# Recognition of a Bacteroidota exonuclease by a helical minibinder

The target is a Bacteroidota protein of the exonuclease RNase T and DNA polymerase III family, or possibly one domain of it. Its site spans helices, strands and loops, mixing charged side chains with nonpolar patches.

Target sequence: MNFIIFDLEATCWEGRPPSKVQEVIEIGAVLMNGYGEVEAEFSRMVRPILNPRLSAYCQELTNIKQTEVDRASIFPVVVESFQDWGLMLDEDYILCSWGGMDKKLLLQDCQLHDIEDEWVDAHINIKHQYMELKRMRRPKGLRASVEAEGFDFTGPQHRALADAQNLAKIFLKYLDMWQF

Starting binder, 70 residues in four helices: MEALLAYLFSVAENVDSPDDKFNAFKNGILLMKALGDDDGADDIIDFFAHYLDDDYDLIPYRYALRKYER

All structures here are computed, and each outcome reflects a predicted assessment of the interface, not a measured affinity. Every round mutates the baseline, the best design so far. Mutation positions always refer to the binder.

## Helix 4 and its neighbors

Round 1 changes N to E at position 23 and R to Y at position 62. N23 has no stable partner, while R62 lies against target M101. The variant is predicted to bind far better and becomes the baseline. Binder E23 forms a salt bridge with target R16, and Y62 keeps the M101 contact, which binder Y63 loses. Charge pairing and an aromatic ring against methionine may both help, but their shares cannot be separated.

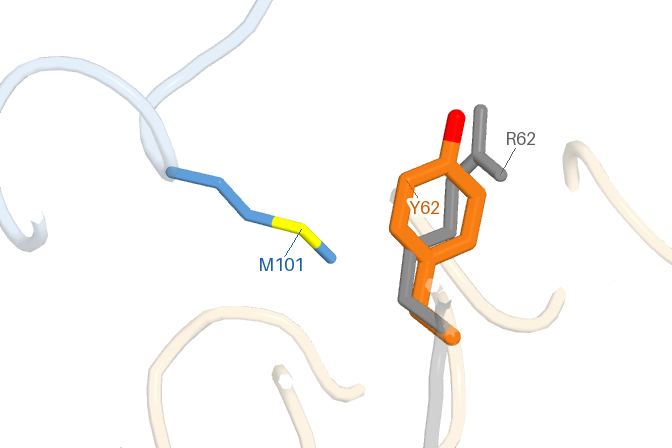
R to Y at position 62 beside target M101, with the old side chain gray, the new one orange and target residues blue. These views use one predicted model apiece and draw its polar contacts as dashes; some don't hold up in repeat predictions, and the text doesn't count them.

In round 2, the mutation is P to F at position 60, where proline rests on target P17 and Q22. Predicted affinity is far lower, so proline stays. No reliable bound arrangement emerges, perhaps because the larger ring cannot fit there.

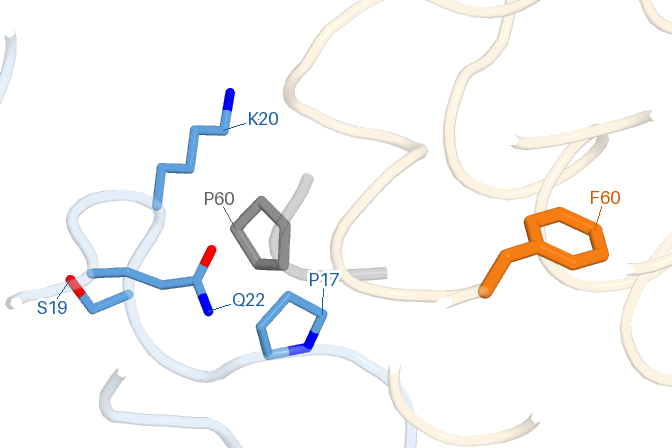
P to F at position 60, overlaid on the earlier pose, with target P17, S19, K20 and Q22.

Round 3 pairs A to L at position 49 with R to P at position 66. A49 grazes target M101 and K127, while R66 forms a salt bridge with target E9, touches L61 and hydrogen-bonds to H158. The calculation strongly disfavors the pair and cannot place the binder with confidence. Proline cannot supply arginine's polar bonds and may distort helix 4, though the leucine could also contribute.

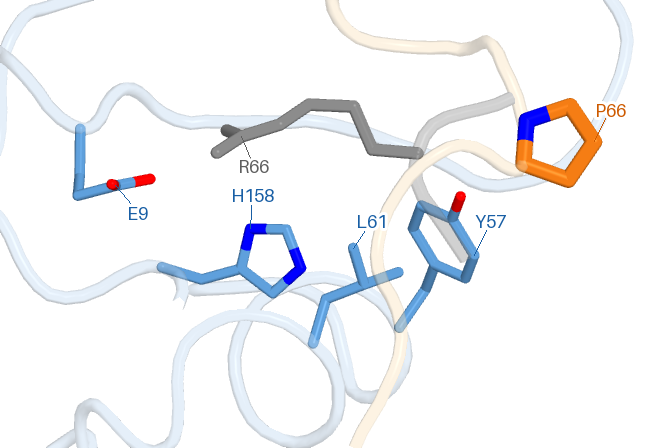
R to P at position 66, with target E9, Y57, L61 and H158.

## The flanks of the site

Round 4 brings E to D at position 2 and Y to Q at position 61. Binder E2 pairs with target R138, and binder Y61 leans on target P17. This variant underperforms badly in silico. Its placement is uncertain, but a shorter acidic side chain or the loss of a ring against proline could be responsible.

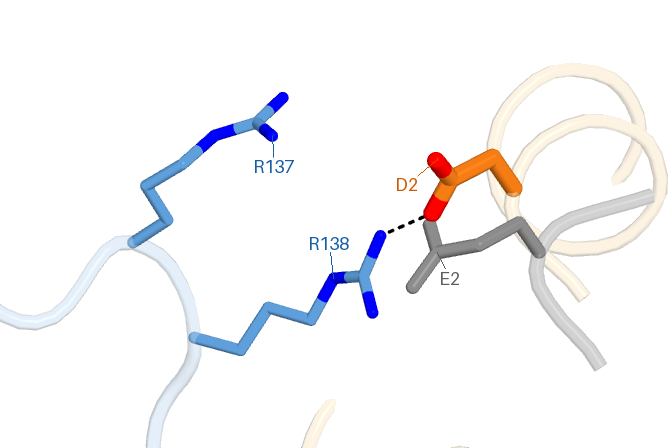
E to D at position 2, near target R137 and R138.

F to E at position 9, in round 5, replaces a residue with no lasting target contact. Predicted affinity is about the same, and the baseline stands. The glutamate also finds no partner, which probably explains the tolerance, although binder F47 now touches target R138.

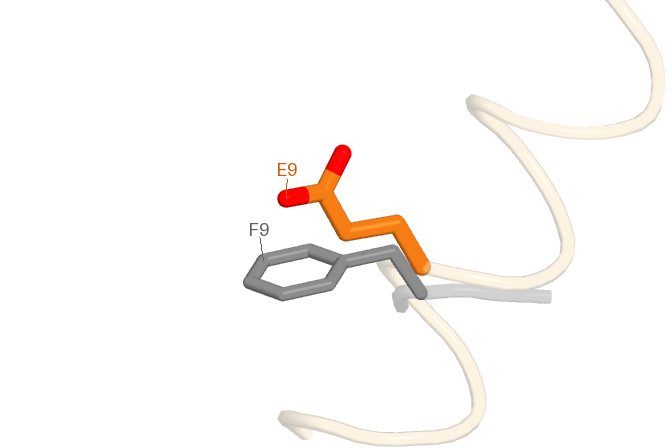
F to E at position 9, with no target residue close enough to draw.

Round 6 combines A to S at position 49 with K to E at position 67. A49 only brushes target M101 and K127. K67 forms a salt bridge with target E14 and meets target Y57 through packing and a backbone hydrogen bond. The variant is predicted to bind far worse, with no dependable model of the complex. Repulsion from target E14 is a plausible cause, though the serine's effect is not isolated.

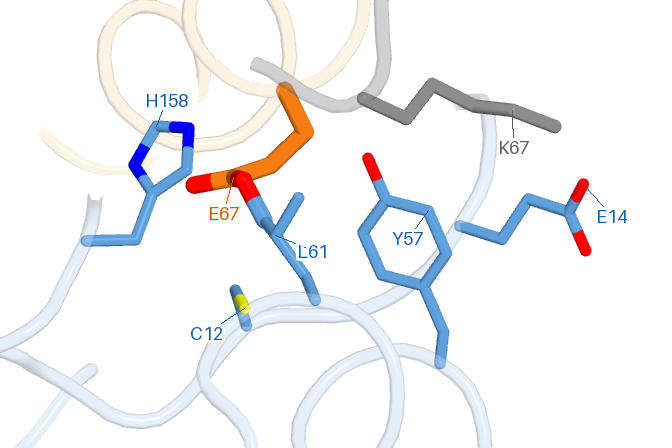
K to E at position 67, with target C12, E14, Y57, L61 and H158.

## Around target M101 and P17

Round 7 introduces D to Y at position 53 and Y to D at position 61, whose original residues contact target M101 and P17, respectively. Predicted affinity falls sharply. Binder Y53 sits against target G100 and binder D61 pairs with target R16, while binder P60 loses target P17. The new salt bridge apparently cannot offset the loss of packing at P17, of the acid at position 53, or of both.

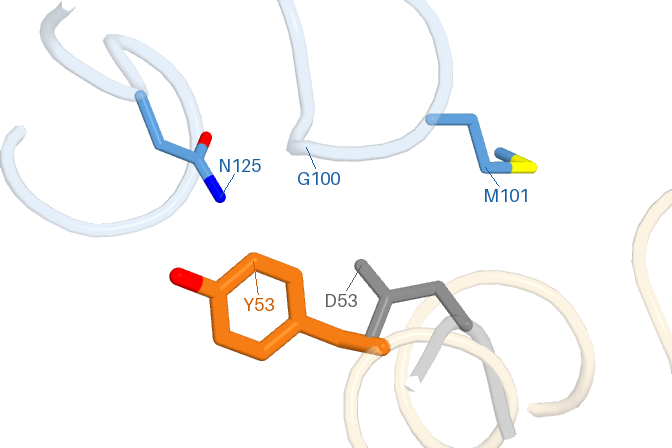
D to Y at position 53, with target G100, M101 and N125.

Round 8 changes L to A at position 52, where leucine makes no consistent target contact. The variant outperforms the baseline in silico and replaces it. Alanine touches target M101, binder D53 gains a salt bridge with target K127, and binder I59 reaches target L105. The smaller side chain may let helices 3 and 4 settle more snugly.

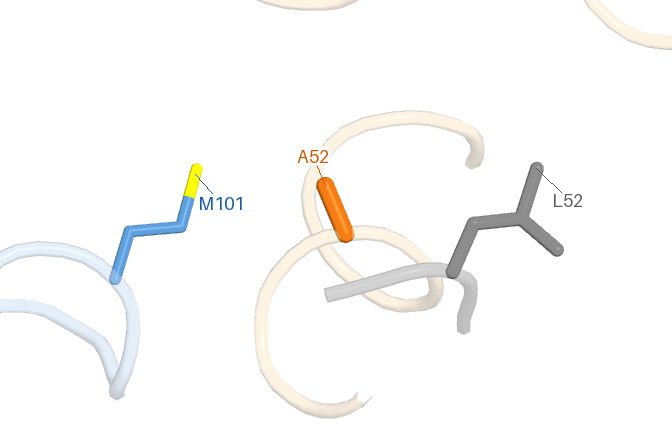
L to A at position 52, beside target M101.

Round 9 makes two mutations, Y to V at position 61 and R to H at position 66. The tyrosine contacts target P17, and the arginine engages target E9, L61 and H158. The result is strongly disfavored by the calculation. Valine still touches P17, but histidine keeps only L61, and binder F47, P60 and Y63 also lose contacts. Histidine is shorter and mostly neutral, so lost polar bonds are a likely cost, alongside any from valine. New contacts with target E14 and R16 do not compensate.

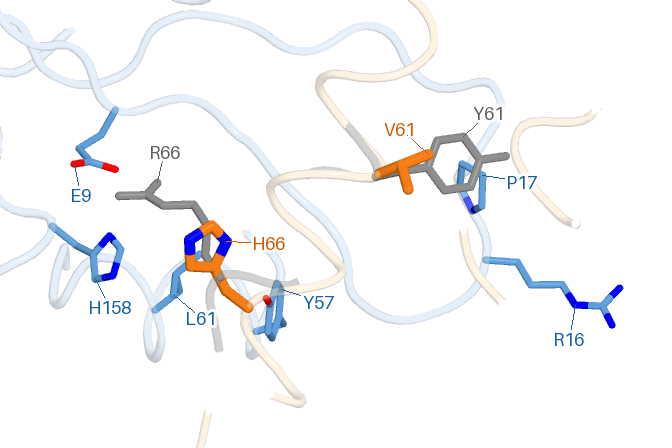
R to H at position 66 and Y to V at position 61, with target E9, R16, P17, Y57, L61 and H158.

## The basic rim

Round 10 tests F to Y at position 22 with Y to K at position 56. Binder F22 lies on target G15, while binder Y56 rests against target K104 and hydrogen-bonds to its backbone. The calculation shows no clear preference, and neither mutation is kept. Binder Y22 and E23 both gain contact with target R16, whereas binder K56 scarcely reaches the like-charged K104. These changes may cancel, or each may matter little.

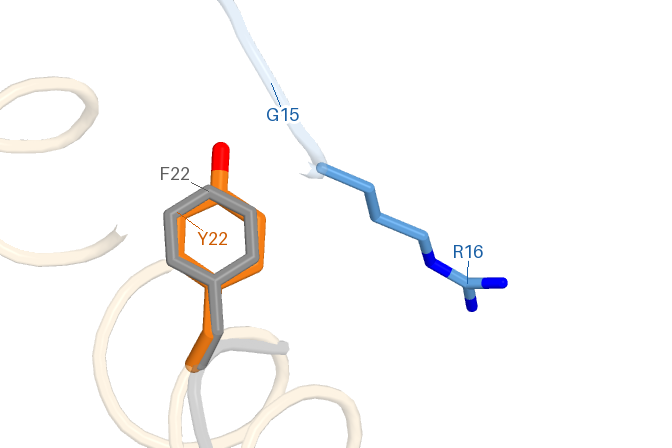
F to Y at position 22, with target G15 and R16.

In round 11, H to L at position 50 accompanies D to W at position 55. H50 contacts target P139, and D55 skims target K104. The variant performs about equally in silico and is set aside. Leucine adds target M131 and binder D46 gains target P139, but tryptophan finds no steady partner. Extra nonpolar surface here seems to offer little.

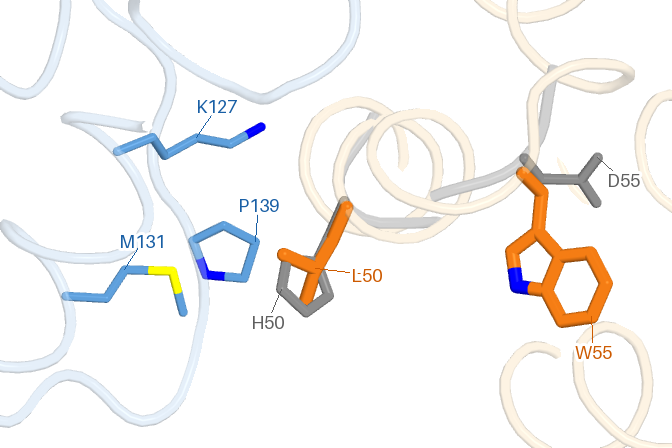
H to L at position 50 and D to W at position 55, with target K127, M131 and P139.

Round 12 changes L to Y at position 5, which lies against target R138. Predicted affinity hardly moves, so leucine stays. Tyrosine keeps that contact, suggesting either side chain can serve. Elsewhere, target R16 trades its salt bridge with binder D19 for one with E23.

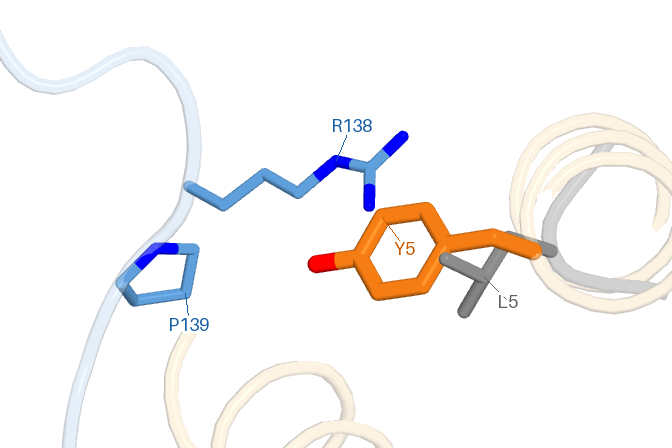
L to Y at position 5, with target R138 and P139.

## Along the face of helix 4

The mutation in round 13 is Y to I at position 63. The tyrosine nestles among target A10, C12 and L105, with its backbone hydrogen-bonded to target Y57. The variant is predicted to bind much worse. Isoleucine retains only C12 and the backbone bond, and binder A52, I59 and R70 lose contacts too. The long aromatic side chain probably spans a space that isoleucine cannot fill.

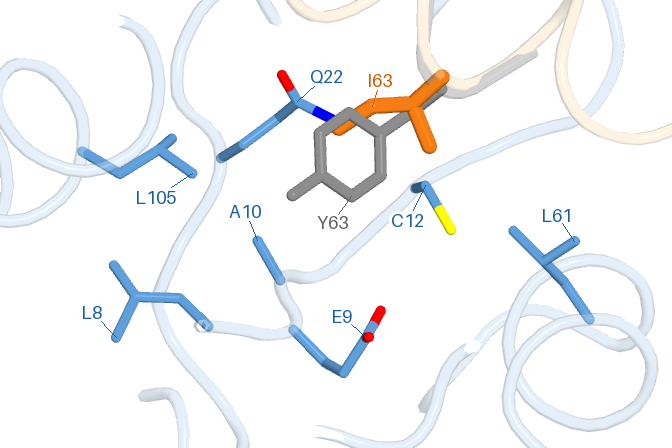
Y to I at position 63, with target L8, E9, A10, C12, Q22, L61 and L105.

Round 14 joins D to E at position 19 with R to Y at position 66. D19 forms a salt bridge with target R16, and R66 engages target E9, L61 and H158. The pair underperforms in silico by a wide margin. Binder E19 hardly meets R16. Tyrosine preserves the packing but loses the salt bridge to E9 and the hydrogen bond to H158, and binder Y63 loses target A10 and L105. Bulk seems a poor substitute for charge, although either mutation could carry the penalty.

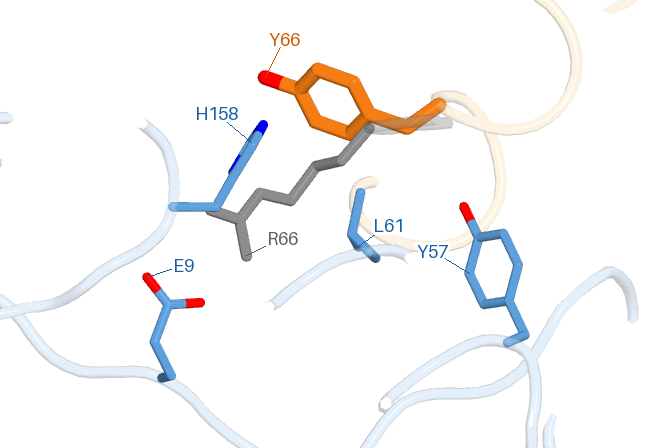
R to Y at position 66, with target E9, Y57, L61 and H158.

Round 15 changes F to L at position 47 and Y to I at position 56. Binder F47 touches target P139, and binder Y56 contacts target K104, including a hydrogen bond to its backbone. The calculation favors this variant, and both mutations are kept. Leucine only grazes P139, while isoleucine rests on K104 without the hydrogen bond. These contacts do not explain the gain.

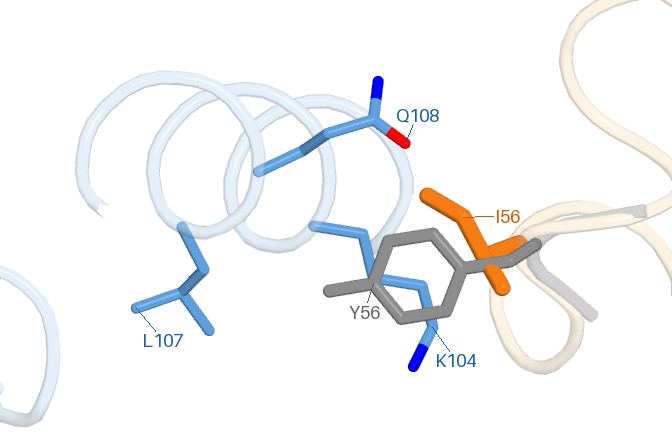
Y to I at position 56, with target K104, L107 and Q108.

## The interface as a whole

The round 15 design is the best overall and is predicted to bind far better than the start. It carries E23, L47, A52, I56 and Y62.

Final sequence: MEALLAYLFSVAENVDSPDDKFEAFKNGILLMKALGDDDGADDIIDLFAHYADDDIDLIPYYYALRKYER

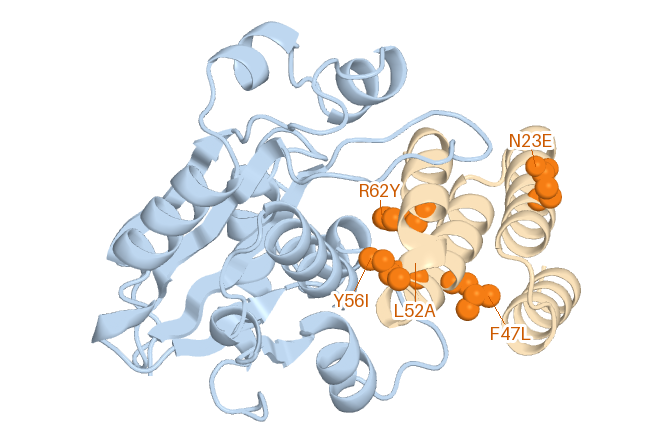
The final complex, with the target pale blue, the binder pale orange and side chains that differ from the start as orange spheres.

The predictions favor an interface built on binder helix 4. Single mutations support a compact proline at position 60, against target P17 and Q22, and tyrosine at 63, spanning target A10, C12 and L105. Paired mutations suggest, less directly, arginine at 66 for target E9 and H158, lysine at 67 for target E14, and aromatic rings at 61 and 62 for target P17 and M101.

Around this helix, the preferred design has a small residue at 52 and acidic side chains at 2, 19, 43 and 53, facing target R138, R16, K140 and K127, respectively. Positions 5, 9, 22, 50 and 55 tolerate the replacements tried. The calculations argue against a bulky ring at 60 or a shorter aliphatic residue at 63, and more tentatively against removing the ring at 61 or the positive charge at 66 or 67.